# Replacements in a minibinder against inorganic triphosphatase

The target is the CYTH domain of inorganic triphosphatase from Haemophilus influenzae.

Target sequence: LQEIELKLAISPQIGIELPQYLAKFTILEHQNLFLGNTYYDYPDHFLAKQKMGLRIRQEDQELTLTLKTNGKVVSGLHSRPEYNLPLIEKETPTNAQLRGLYPFEQLPSSTLQPIFSTDFNRTFWLVEFQQSKIEVAFDQGKIIAGEYEQPISEIEFELKSGNVQDLFDFVETLPFERDIYFSSASKAKRGYLLGSKQ

Starting binder sequence: YKFPHSLKPDDGNEILVIVDIKKDEDDSDEDIAKKIRKGFVLALRIMRDAYNKKIDVTVETYV

Here is the predicted structure of the unmutated complex.
Amino acid sequence: LQEIELKLAISPQIGIELPQYLAKFTILEHQNLFLGNTYYDYPDHFLAKQKMGLRIRQEDQELTLTLKTNGKVVSGLHSRPEYNLPLIEKETPTNAQLRGLYPFEQLPSSTLQPIFSTDFNRTFWLVEFQQSKIEVAFDQGKIIAGEYEQPISEIEFELKSGNVQDLFDFVETLPFERDIYFSSASKAKRGYLLGSKQ
Amino acid sequence: YKFPHSLKPDDGNEILVIVDIKKDEDDSDEDIAKKIRKGFVLALRIMRDAYNKKIDVTVETYV
Repeated sequence: LQEIELKLAISPQIGIELPQYLAKFTILEHQNLFLGNTYYDYPDHFLAKQKMGLRIRQEDQELTLTLKTNGKVVSGLHSRPEYNLPLIEKETPTNAQLRGLYPFEQLPSSTLQPIFSTDFNRTFWLVEFQQSKIEVAFDQGKIIAGEYEQPISEIEFELKSGNVQDLFDFVETLPFERDIYFSSASKAKRGYLLGSKQ
Repeated sequence: YKFPHSLKPDDGNEILVIVDIKKDEDDSDEDIAKKIRKGFVLALRIMRDAYNKKIDVTVETYV
């Protein structure tokens, strides 16, 4: 399943203003959840070298092993395939689990290790706009790599149904005149960069 | 990794477009806000045009 989304880096002040702005639209769904993630790779960063990200995500009591693969960023729209496996316990992923998720030709004989984590609150709204349904997600939290931390403060707009032109039109309606920037870096890429400071 | 080198776009099929928003000494707060808004709209238009032409681009904005 591929996602079509736009990502903006924002200041926390913009996050405060976002709910008030979105209240002007028809909101089909609104939820707030905490997402804890631990990212894993081999010692030689085999997955990162292929622009893949492997994580265990905790959402309340649910654990999911997710592999994000090398997708394409077309005009700022992110399209990265994901492969998911529900887990019972949080344990280091195994090569057998990875082979079950994706047809790797070969995997290293080494053991996967945790590399960094992200902890963030996600508030999302499913907004009806023109002929489309657009999910707006505000993520606020931090990336943690050893002794280093970096804040997460970003908005994602994902087209759930309809057309991409509505997505562009919707994002253009944002009334903000400061602290909004387009960003191509995924949380995973930022995590690897943060960890490389050692 | 250094910050600038680590953010290069993917191989071969991707064009990086940087929208650089510059503050001038003479700019009021209102002037700066207008420039930021214009840069944001420009970035969206570049992304929309590239999508319509099936050109693979990455757009980043800086102030």

All structures and binding changes described here are computed predictions, not observations.

## Round 1: K8Y, F40K, M47L

What is the expected effect of the binder replacements K8Y, F40K and M47L on binding? Little is expected to change, so the starting design remains the running best.

In the binder's helix, F40 lies against target L8, V171, I180 and F182. Of these, lysine keeps only F182, but hydrogen-bonds to the backbone of target L174. L47 loses target L6, while loop residue Y8 gains target A185, K189 and L193. Gains and losses may cancel.

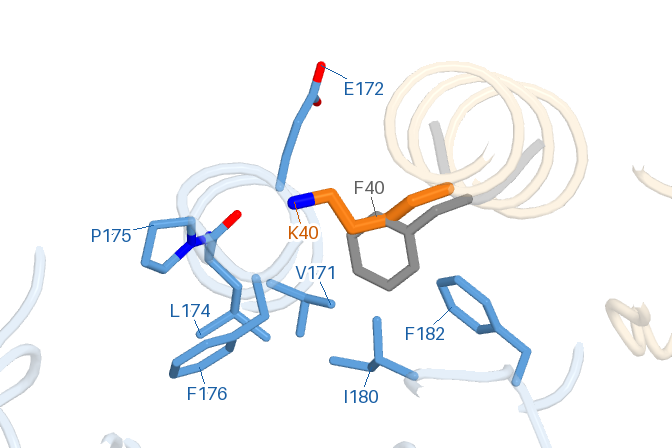
F40K, with the old side chain gray, the new one orange and target residues, including L174 and F182, blue. Only one of the repeated predictions is pictured each time, with dashes for its possible hydrogen bonds; some don't hold up in repeat predictions, and the text doesn't count them.

## Round 2: R48I, A50S, D56I

Do R48I, A50S and D56I favour binding or disfavour it? They are predicted to disfavour it strongly, and are dropped.

The variant cannot be placed reliably on the target. Helix residue R48 forms salt bridges with target D169 and E172 and a hydrogen bond to target Q165, which isoleucine's side chain cannot make. Since A50 and D56 only graze the target, losing arginine is the likeliest cause, though it is not tested alone.

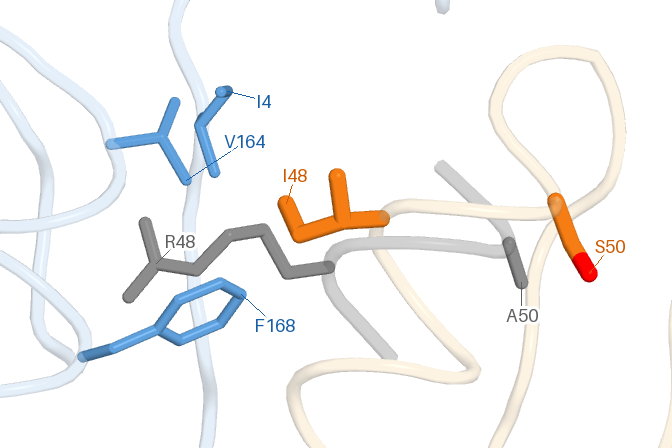
R48I and A50S, with the old binder overlaid on the new pose, near target I4, V164 and F168.

## Round 3: E14T, I36T, V57L

Is the variant with E14T, I36T and V57L a gain or a loss for binding? A slight predicted gain, and it becomes the running best.

Strand residue L57 keeps valine's backbone hydrogen bonds with target S75 and G76 and adds packing against that serine. In the helix, T36 retains target E177 but loses R178, while loop position 14 still just brushes target V73. No single replacement can take the credit.

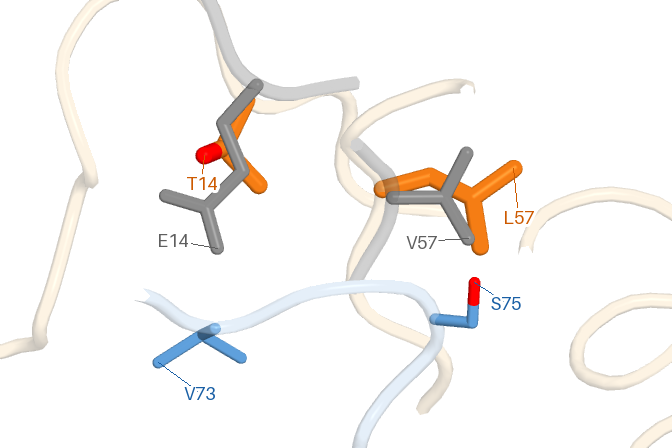
V57L and E14T with target V73 and S75.

## Round 4: L7F, T36I

Is binding diminished by L7F and T36I? No, it is predicted to be about the same, and the running best stands.

Restoring I36 recovers contact with target R178, while loop residue F7 loses leucine's faint touch on target K189 and L193. The binder shifts, trading other contacts without evident benefit.

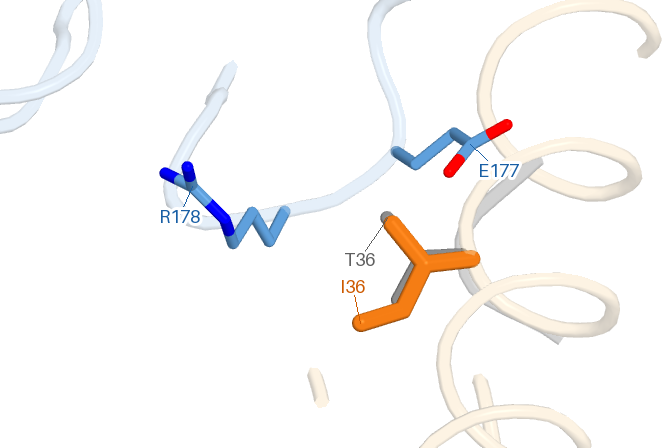
T36I with target E177 and R178.

## Round 5: K8R, P9D, T58Y

Are K8R, P9D and T58Y expected to enhance affinity or reduce it? They are expected to do neither, and are not kept.

On the binder's strand, the larger Y58 keeps target S184 and also reaches V73 and H78. Neighbouring L57 loses its backbone bond with target S75, perhaps offsetting this. Loop residues R8 and D9 make no lasting contact.

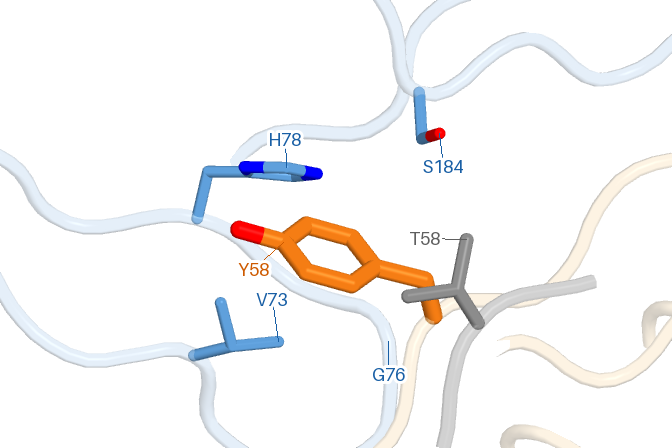
T58Y with target V73, H78 and S184.

## Round 6: K2E, H5Y, K8V

Do K2E, H5Y and K8V make the binder a weaker or stronger partner? Neither, as modelled, so the running best is unchanged.

Of these loop residues, only K8 even grazes the target, at K189, and none of the new side chains engages it steadily. That probably explains the indifference.

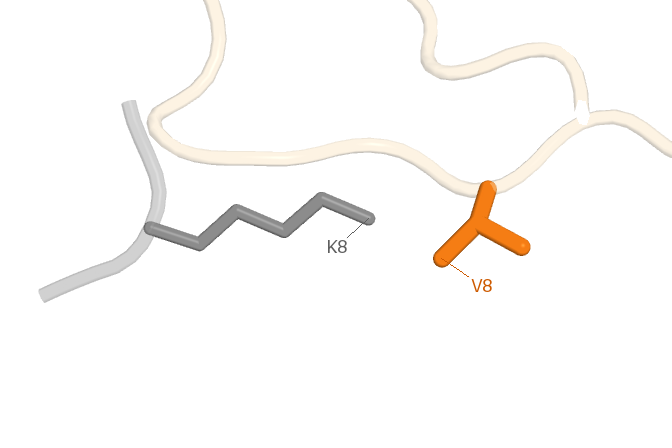
K8V, with the old binder overlaid on the new pose and no target residue near enough to draw.

## Round 7: D10G, V59I, E60K

What effect should D10G, V59I and E60K have on binding? They are expected to diminish it, and are discarded.

Strand residue E60 hydrogen-bonds to target S184, whereas lysine, which cannot accept that bond, finds no steady partner. G10 and I59 lose only marginal contacts. The binder also shifts, and its R48 loses polar links to target Q165, D169 and E172. These polar losses plausibly explain the decline.

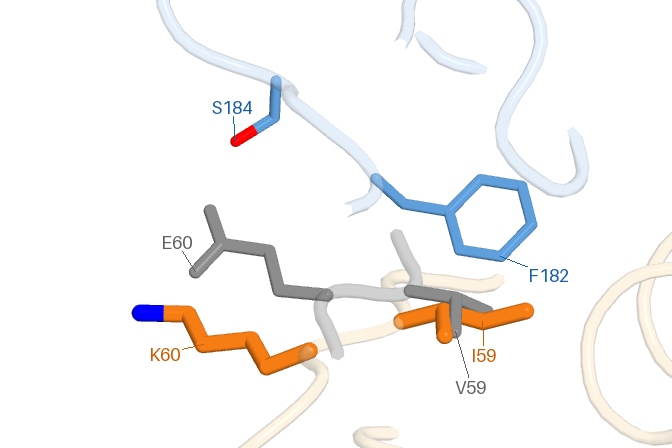
E60K and V59I with target F182 and S184.

## Round 8: S6I, D10G, L57V

Do S6I, D10G and L57V favour binding or disfavour it? Neither, the prediction suggests, and the running best stays.

Like leucine, V57 bonds through its backbone to target S75 and G76, while loop residues I6 and G10 have no stable contact. D10G is tolerated here, which points toward the strand replacements as the trouble in round 7.

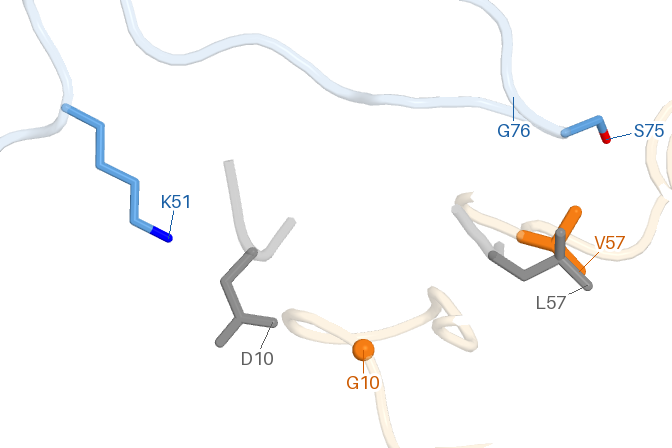
L57V and D10G with target K51, S75 and G76.

## Round 9: K23I, A33S

Are K23I and A33S a gain or a loss for binding? A predicted gain, giving a new running best.

Helix residue S33 rests against target E177 just as alanine does, and loop position 23 has no steady contact in either form. Nearby, binder I21 gains packing with target Y181, but that also appears in rounds 5 and 8 without benefit. The contacts leave this gain unexplained.

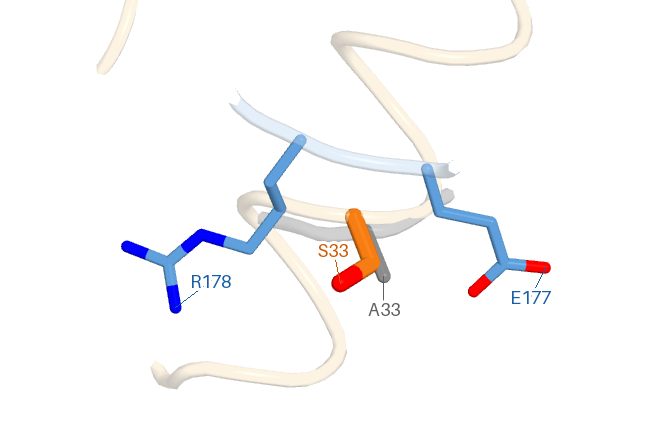
A33S with target E177 and R178.

## Round 10: D10L, V63D

Is binding diminished by D10L and V63D? Yes, predicted binding falls sharply, and the pair is rejected.

No dependable pose emerges. In the running best, D10 now contacts target K51 and forms a salt bridge with target K189, which leucine cannot do. V63D puts a charge where the terminal valine meets target Y181. Either or both could be responsible.

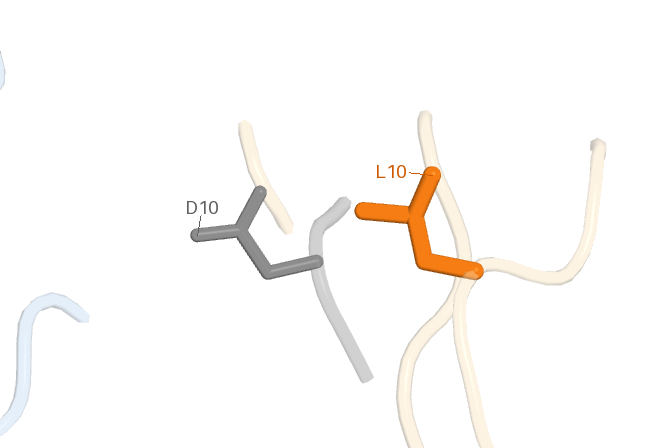
D10L, with the old binder overlaid on the new pose and no target residue within drawing range.

## Round 11: L44I, M47W, T61V

Are L44I, M47W and T61V expected to be affinity-enhancing or affinity-reducing? They are expected to be greatly reducing, so the running best holds.

The variant's placement is uncertain. Beforehand, helix residues L44 and M47 both press against target F182, and strand residue T61 hydrogen-bonds to its backbone. Branched isoleucine and bulky tryptophan may fit poorly, and valine lacks threonine's hydroxyl, but these effects cannot be separated.

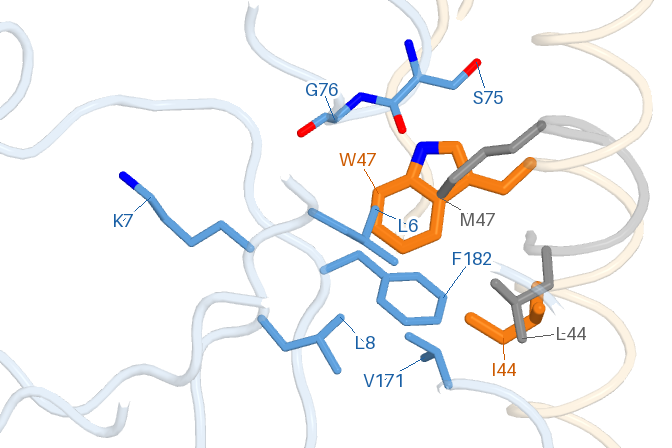
M47W and L44I with target residues including L6, V171 and F182.

## Round 12: F3H, D10Q, V63W

Is the variant with F3H, D10Q and V63W a weaker or stronger partner? Neither, by prediction, and it is set aside.

Loop residue H3 loses phenylalanine's packing around target I10 and Y181, Q10 loses target K51 and K189, and W63 stays against target Y181. The pose shifts, and a new salt bridge from binder D11 to target K51 may compensate. Losing D10's contacts therefore seems insufficient to explain round 10.

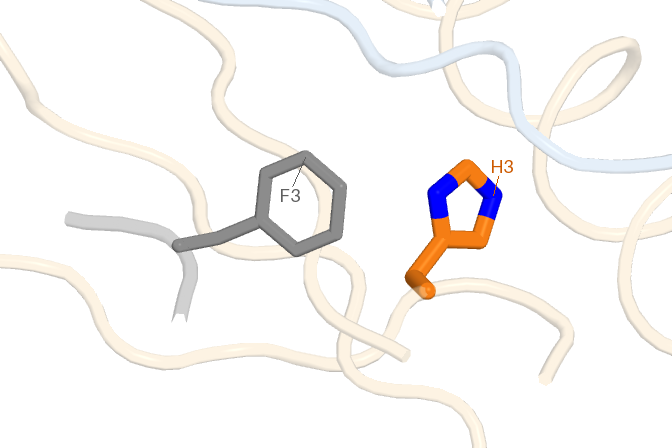
F3H, with the old binder overlaid on the new pose and no target residue close enough to show.

## Round 13: T36I, D56N, E60Y

What is the expected effect of T36I, D56N and E60Y? They are expected to diminish binding, and are not carried forward.

Y60 only skims target F182, giving up glutamate's hydrogen bonds to target S184. I36 regains target R178, and loop position 56 stays peripheral. Given rounds 4 and 7, losing E60 is the likeliest cause.

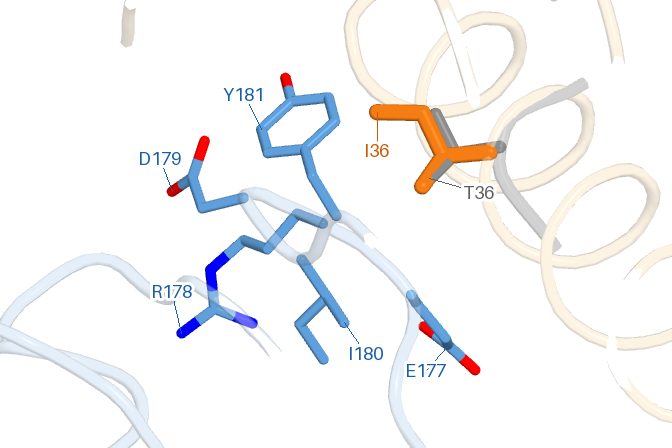
T36I with target residues including E177 and R178.

## Round 14: D56N, Y62K, V63D

Do D56N, Y62K and V63D favour binding or disfavour it? They are predicted to favour it, and join the running best.

D63 keeps valine's packing against target Y181 and adds a hydrogen bond, as suits a carboxylate beside tyrosine. Strand residue K62 brushes the same tyrosine, and N56 has no steady contact. The new bond may help, but V63D also features in round 10's sharp decline, so context probably matters.

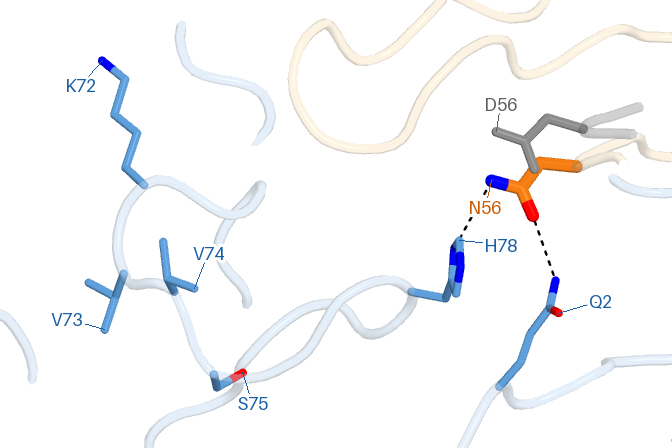
D56N with target residues including K72, V73, V74 and S75.

## What the target wants from a binder

The overall best design comes from round 14 and carries E14T, K23I, A33S, I36T, D56N, V57L, Y62K and V63D. It is predicted to bind far better than the start, with moderate confidence in its interface.

Final sequence: YKFPHSLKPDDGNTILVIVDIKIDEDDSDEDISKKTRKGFVLALRIMRDAYNKKINLTVETKD

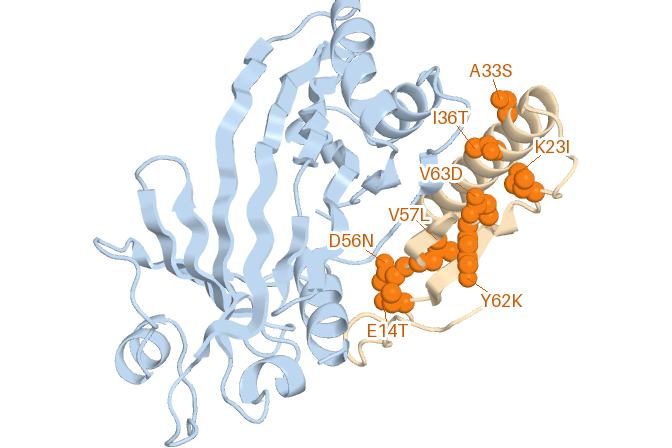
The final complex, with the target pale blue, the binder pale orange and side chains that differ from the start as orange spheres.

The predictions favour a binder helix that lays F40, L44, M47 and Y51 over the target's hydrophobic patch around F168, V171 and F182, with a positive R48 facing target D169 and E172. Alongside it, they favour hydrogen-bonding side chains: E60 for target S184, T61 for the backbone of target F182 and, in the final context, D63 for target Y181.

They argue against isoleucine at binder position 48, lysine or tyrosine at 60, D10L paired with V63D, and the combination of L44I, M47W and T61V, although all this evidence comes from grouped replacements. F40K with M47L is tolerated alongside K8Y, and the replacements tried at loop positions 2 to 9 bring no predicted gain.